# Binding the Edge of a Sheet in Acetolactate Synthase

A cysteine marked this site on acetolactate synthase from Opitutaceae. It lay in a strand that paired, backbone to backbone, with the first strand of a 93-residue minibinder, while target helices offered further surface on either side.

Target sequence: MAPALEPSHGHAAKAVLELRVRNHPGTMSHITGLFARRAFNLEAIACAPVGDGATSAMLLLVANEPRLEQVVRQLERLYDVLSVRPRSDLTPEFFTRWIHDGGER

Starting binder: GASLSAANFDYVIWVPNAKAKKDPDLPDVSKNKDGKKLSKKQKKKIVKAAVKIIKEAFPEIDEKKLKKFLKRLAKRKQFMLERFNGGWLITAQ

Predicted structure:
Amino acid sequence: MAPALEPSHGHAAKAVLELRVRNHPGTMSHITGLFARRAFNLEAIACAPVGDGATSAMLLLVANEPRLEQVVRQLERLYDVLSVRPRSDLTPEFFTRWIHDGGER
Amino acid sequence: GASLSAANFDYVIWVPNAKAKKDPDLPDVSKNKDGKKLSKKQKKKIVKAAVKIIKEAFPEIDEKKLKKFLKRLAKRKQFMLERFNGGWLITAQ
């Protein structure tokens, strides 16, 4: 039963971050470089344009570890990152659903 | 990566190469004449490789839907699959 499985926290080993980013050269390198420099596990990126394409919605699948809040604050300081929102409502299955929905949203 | 720093992007997928599997066979595009445009055959080969790579990282993904999505990206400009930061990067404009 689902309630009995919630304490296992196997599903909580990963977190999802939703970013809004400027679609500029270098944006992806700055974001991925931040994770690499800190040896912070980045498990997947899914990114698609929004509106007129000047910005993109980016979802990051990352390790759910104590440094996550610091990483969020560091991402928010990047010029091309407009916002960062942790998505506790999403699971690692978000990537599968995003693909199945054709990369929309 | 230099490729990401040199261009805008519309779509990006990145997955790690966490399983230490052999690299997929990718087409040799160094001899493409039309400004590095991918042929239909080359795109098909890249899509097959990308399906394998992504399925390895996310085994529960529906392969038919994944292939459909990647074929749509393959119709866009600058469709590319390359190694990046210990993983695989798929991009399209």
């Amino acid at each position: 039963m689902a309630p009995a499985l919630e304490p296992s926290h196997g599903h909580a080993a990963k977190a999802v971050l939703e970013l809004r980013v400027r679609n500029h050269p270098g944006t992806m390198s700055h974001i991925t470089g931040l994770f690499a420099r800190r040896a912070f596990n980045l498990e997947a990126i899914a990114c698609a344009p929004v509106g007129d394409g000047a910005t993109s919605a980016m979802l990051l699948l990352v390790a759910n570890e104590p440094r996550l809040e610091q990483v969020v604050r560091q991402l928010e300081r990047l010029y091309d990152v407009l916002s960062v929102r942790p998505r506790s409502d999403l699971t690692p299955e978000f990537f599968t659903r995003w693909i199945h929905d054709g990369g929309e949203r | 990566g230099a490729s990401l720093s040199a261009a805008n992007f519309d779509y990006v997928i990145w997955v790690p190469n966490a399983k230490a599997k052999k690299d997929p066979d990718l087409p040799d595009v160094s001899k493409n004449k039309d400004g590095k445009k991918l042929s239909k055959k080359q795109k098909k080969k890249i899509v097959k490789a990308a399906v394998k790579i992504i399925k390895e990282a996310f085994p529960e993904i529906d392969e038919k839907k994944l292939k459909k999505f990647l074929k749509r990206l393959a119709k866009r400009k600058q469709f590319m699959l390359e190694r990046f930061n210990g993983g695989w990067l798929i991009t399209a404009q």

All structures and outcomes here came from computation, and no affinity was measured. Each trial changed the running best, initially the starting binder, and was compared with it.

## The flanking loops and the approach to the strand

In trial 1, F58S, I61L and R72V together appeared to compromise predicted binding severely. Binder Phe58 had rested against target Ala44, Leu61 and Phe95, Ile61 against target Thr96, Ile99 and His100, and Arg72 had hydrogen-bonded to the target's Gly102 backbone. The variant could not be placed reliably. Losing the aromatic ring was a plausible cause, but no change was isolated.

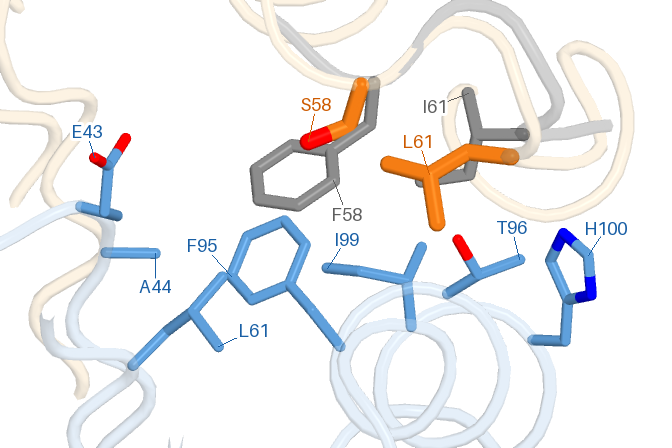
F58S and I61L near target Ala44, Phe95 and Ile99, with the variant laid onto the earlier pose (old side chains gray, new ones orange, target residues blue). The close-ups each come from a single predicted structure, whose polar contacts are dashed; the description keeps to bonds found in a majority of the models.

Trial 2 combined N8M, D62E and N85D, for a large predicted loss of affinity. Binder Asn8 had only grazed the target, but the Asp62 backbone had hydrogen-bonded to target His100, and Asn85 to target Thr32. Aspartate lacks asparagine's side-chain donor, although without a dependable pose that explanation remained a guess.

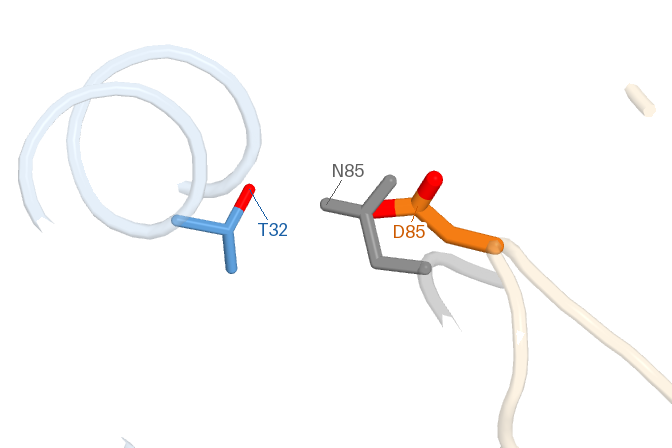
N85D beside target Thr32.

What F9W did in trial 3 was leave modelled binding essentially as it was. Binder Phe9 had lain against target Asn23, Thr27 and Cys47. Tryptophan gave up Asn23, including a backbone hydrogen bond, and reached Met28 and Ser56. The exchange seemed even, and phenylalanine stayed.

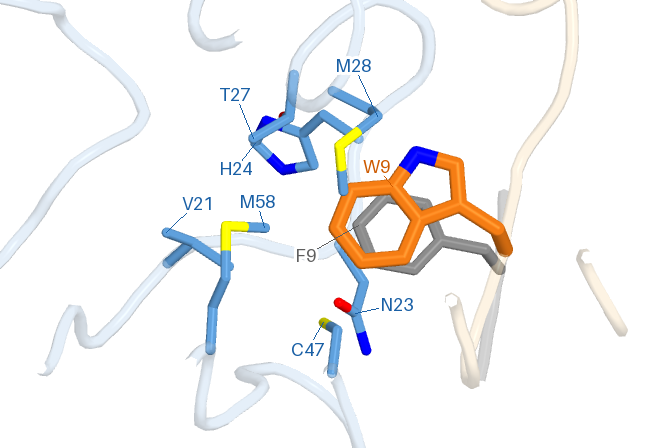
F9W among target Asn23, Thr27, Met28 and Cys47.

In trial 4, D10A, D62S and F84T appeared to weaken predicted binding greatly. The original residues had touched target Pro49, His100 and Thr32, respectively. Every replacement was smaller, so contact may have thinned in several places, but no trustworthy pose emerged to show it.

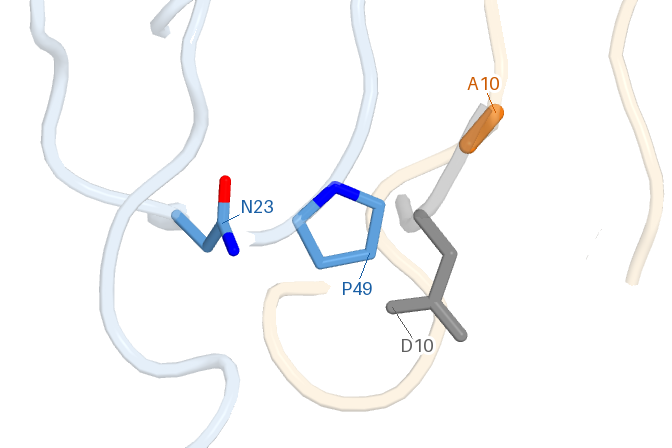
D10A near target Asn23 and Pro49.

Trial 5, D62A alone, gave a predicted loss of affinity. Alanine hardly reached target His100, the backbone hydrogen bond disappeared, and binder Phe9 lost target Thr27. Since alanine has the same backbone groups, aspartate perhaps helped by shaping the loop. Both earlier replacements of Asp62 had also belonged to losing variants.

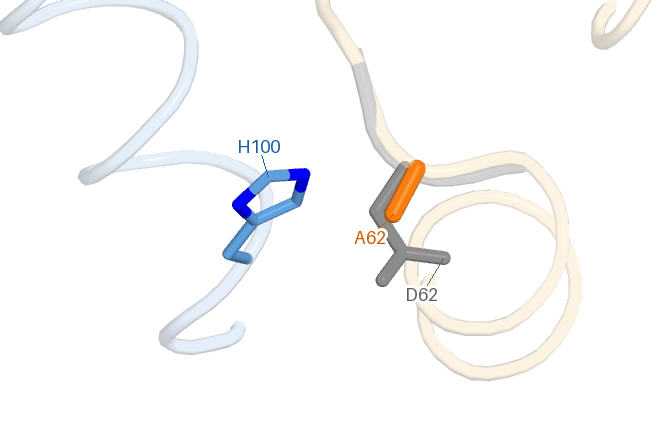
D62A beside target His100.

## The histidine and aspartate of the target helix

The effect of A7R, N8P and K65R in trial 6 was to strengthen modelled binding. Binder positions 7 and 8 merely brushed the target around Pro25, before and after. Arg65, in the binder's third helix, kept lysine's contact with target His100 and added a salt bridge to Asp101. Arginine's longer reach offered a likely explanation, though it was not tested alone. All three changes entered the running best.

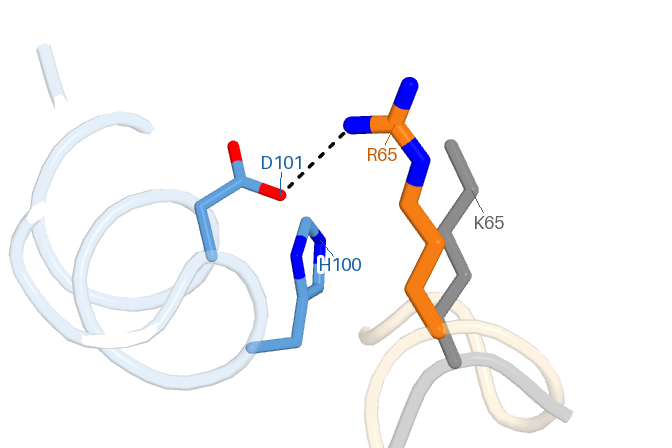
K65R beside target His100 and Asp101.

## Along the paired strands

In trial 7, V12T appeared to compromise predicted binding. Binder Val12 had nestled against target Met28 and Cys47 while pairing with the Cys47 backbone. Threonine kept the pairing and the Met28 contact but no longer fitted against the cysteine. Trading a methyl for a hydroxyl apparently loosened that fit.

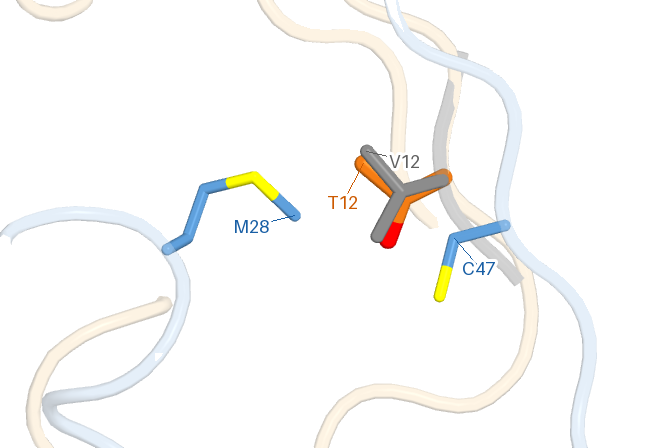
V12T against target Met28 and Cys47.

Trial 8, P16R, brought a predicted gain in affinity and became the running best. Proline, which has no backbone NH, had simply touched target Glu43. Arginine formed both a backbone hydrogen bond and a salt bridge with Glu43, and a hydrogen bond with target Asn41. Binder Trp14 also gained contact with Glu43. The change probably worked by extending the strand pairing and matching a charge at once.

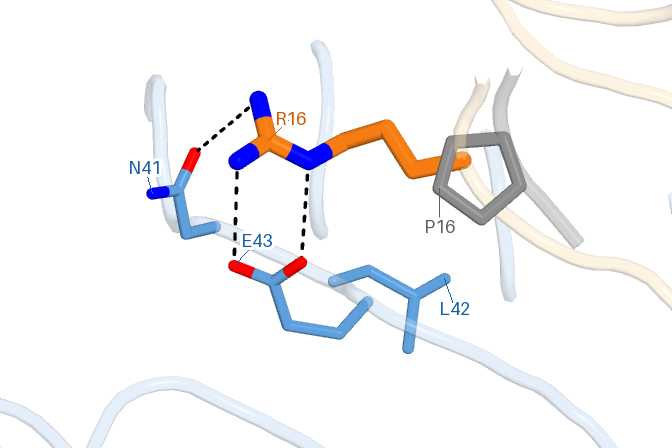
P16R beside target Asn41, Leu42 and Glu43.

S5A, in trial 9, left modelled binding about where it was and was not kept. Serine, in the binder's first helix, had made no lasting contact, and alanine only skimmed target Pro25 and Gly26, presumably too lightly to matter.

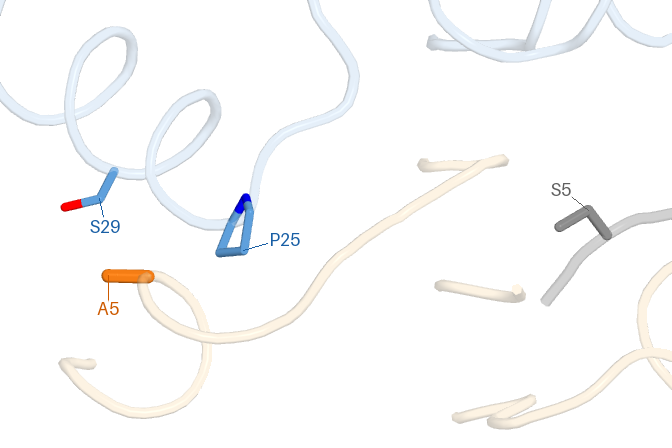
S5A near target Pro25 and Ser29, with the old binder laid onto the new pose.

In trial 10, V12I appeared to damage predicted binding badly. The binder shifted, losing this position's backbone bond to target Cys47 and its contact with Met28, and isoleucine scarcely reached the cysteine. The space beside the paired strands was probably too tight for an extra carbon.

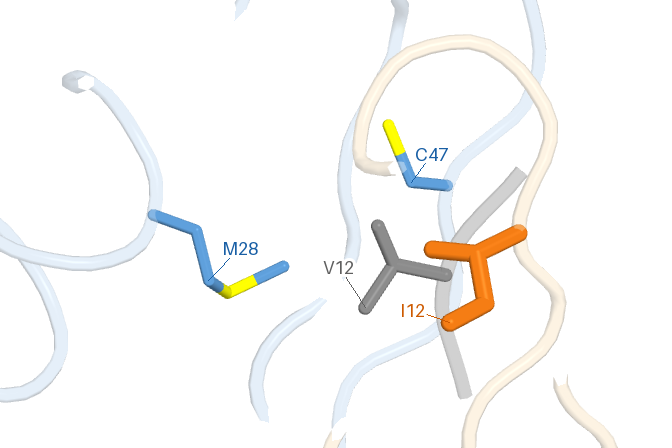
V12I near target Met28 and Cys47.

Trial 11 combined V12S, E60V and F69K, with predicted affinity roughly unchanged, and none was retained. Binder Ser12 lost target Met28 but kept both contact and pairing with Cys47. Val60 removed a negative charge near target Glu93. Where Phe69 had touched target Gly102, lysine hydrogen-bonded to the His100 and Gly102 backbones. Binder Tyr11 moved from target Ala48 and Pro49 to Trp98 and Ile99. Gains may have offset losses, so serine could not be judged harmless alone, but a small polar residue was evidently possible at position 12.

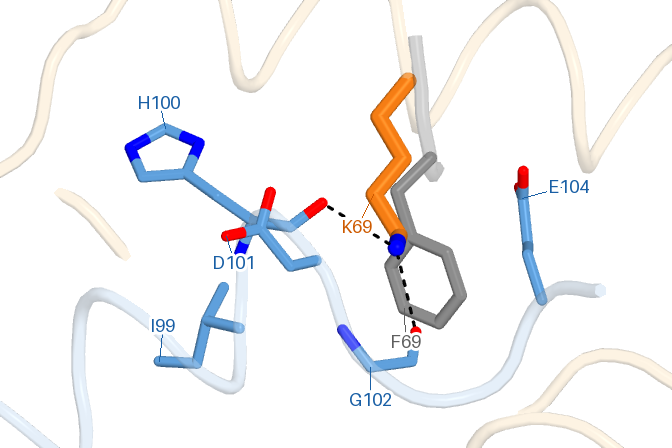
F69K near target Ile99, His100 and Gly102.

## The threonine face and neighbouring loops

What A6D, R72K and F84H did in trial 12 was improve modelled binding, and all three were carried forward. Binder Asp6 made only glancing contact with target Pro25, and position 72 had no steady partner by then, as either arginine or lysine. Phe84, in the second strand, had leaned on target Thr32. Histidine kept that contact, added a hydrogen bond to it and reached Ser29, while binder Ile61 gained contact with target Ile99. A polar ring plausibly suited these hydroxyl-bearing residues, although the credit could not be divided.

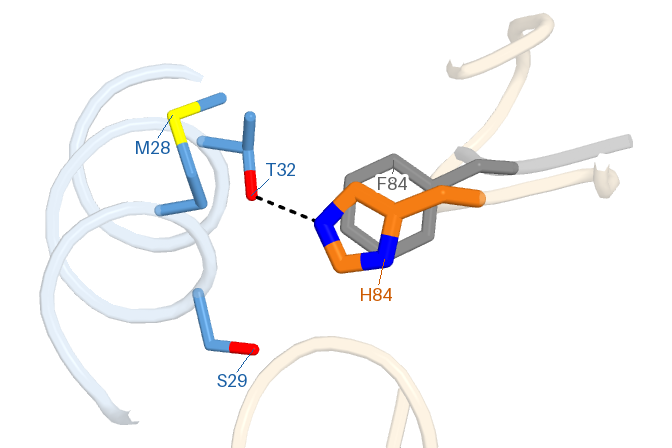
F84H beside target Met28, Ser29 and Thr32.

In trial 13, F9L, E60R and N85H appeared to reduce predicted binding. Binder Leu9 kept phenylalanine's partners and added a backbone hydrogen bond to target Ser56, while position 60 remained peripheral. His85, however, lost asparagine's hydrogen bond and contact with target Thr32, and binder Phe58 and Ile61 lost target Ile99. Those losses were the likelier causes.

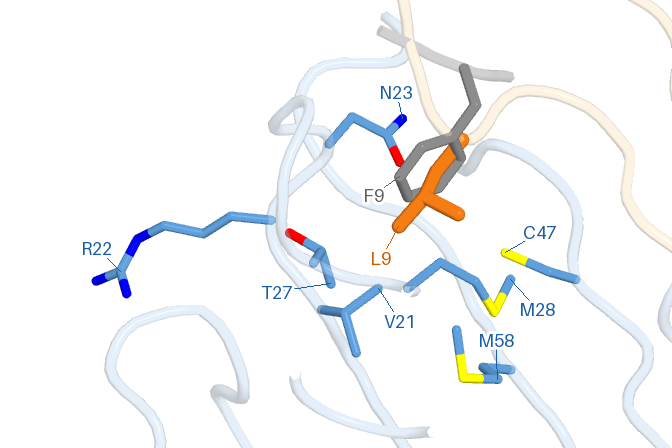
F9L among target Asn23, Thr27, Met28 and Cys47.

## Between the strand and the target helix

Trial 14, I13L, gave a large predicted loss of affinity. Leucine kept isoleucine's contact with target Ile99 and added Ala46. Elsewhere, binder Phe58 lost Ile99, and His84 and Asn85 loosened from target Ser29 and Thr32, although Asp62 regained its backbone bond to target His100. The local contacts did not explain the drop, but isoleucine's β-branched shape may have held the strand better.

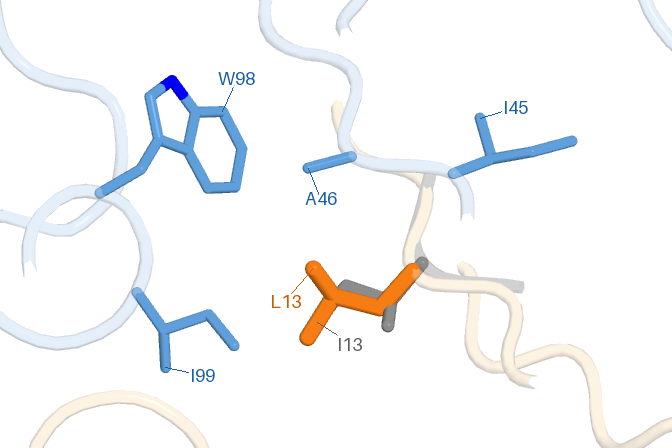
I13L near target Ala46, Trp98 and Ile99.

The effect of F9Y, I13A and R65K in trial 15 was to weaken modelled binding sharply, and the binder moved. Tyr9 left the hollow formed by target Thr27, Met28 and Cys47, Ala13 no longer reached target Ile99, and Lys65 lacked the salt bridge to target Asp101. Any of these could have contributed.

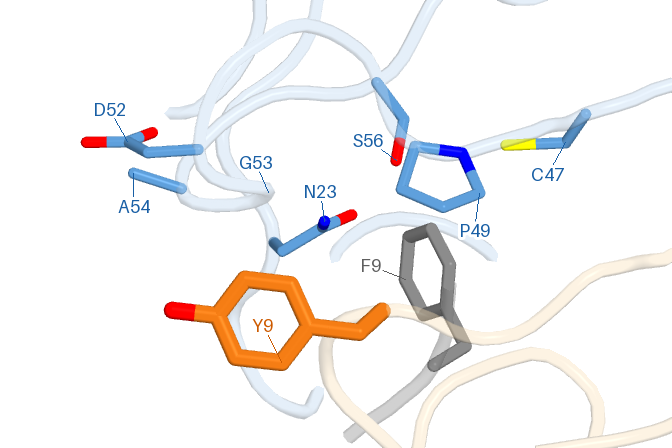
F9Y near target Asn23, Cys47, Pro49 and Gly53.

In trial 16, Y11L appeared to compromise predicted binding severely. Tyrosine had covered target Ala48 and Pro49, whereas leucine met Trp98 and Gly102. Binder Asp10 also lost target Pro49, and Phe9 lost Thr27. Tyrosine had made a similar move in trial 11 without an overall penalty, so the missing ring or hydroxyl may have mattered more than the exact partners.

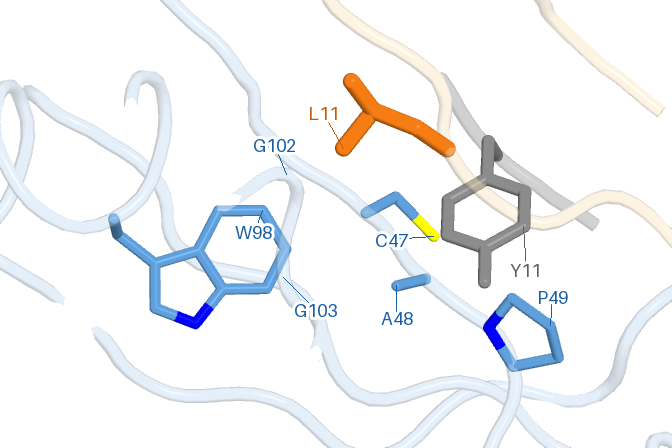
Y11L near target Ala48, Pro49, Trp98 and Gly102.

## What the predictions favored

The best design came from trial 12 and carried A6D, A7R, N8P, P16R, K65R, R72K and F84H. It was predicted to bind far better than the starting binder, with a confidently modelled interface.

Final binder: GASLSDRPFDYVIWVRNAKAKKDPDLPDVSKNKDGKKLSKKQKKKIVKAAVKIIKEAFPEIDEKRLKKFLKKLAKRKQFMLERHNGGWLITAQ

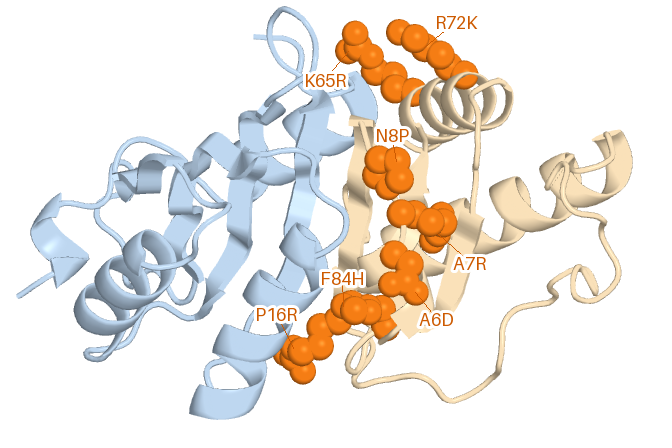
The whole final complex, with the target pale blue, the binder pale orange and side chains that differ from the start as orange spheres.

The predictions favored a binder strand paired through Val12, Trp14 and Arg16 with target Cys47, Ile45 and Glu43. That strand did best with a compact valine at 12, isoleucine at 13, tyrosine at 11, and a residue at 16 offering both a backbone NH and a positive charge. Position 9 accepted phenylalanine or tryptophan.

On one flank, the favored design set hydrophobic Phe58 and Ile61 against the target helix around Ile99, with Arg65 reaching target Asp101. On the other, His84 and Asn85 supplied hydrogen bonds to target Thr32. Support for these residues came from combined changes and was less direct.

The clearest things to avoid were isoleucine or threonine at binder position 12, leucine at 11 or 13, and alanine in place of Asp62, each of which lowered predicted binding on its own.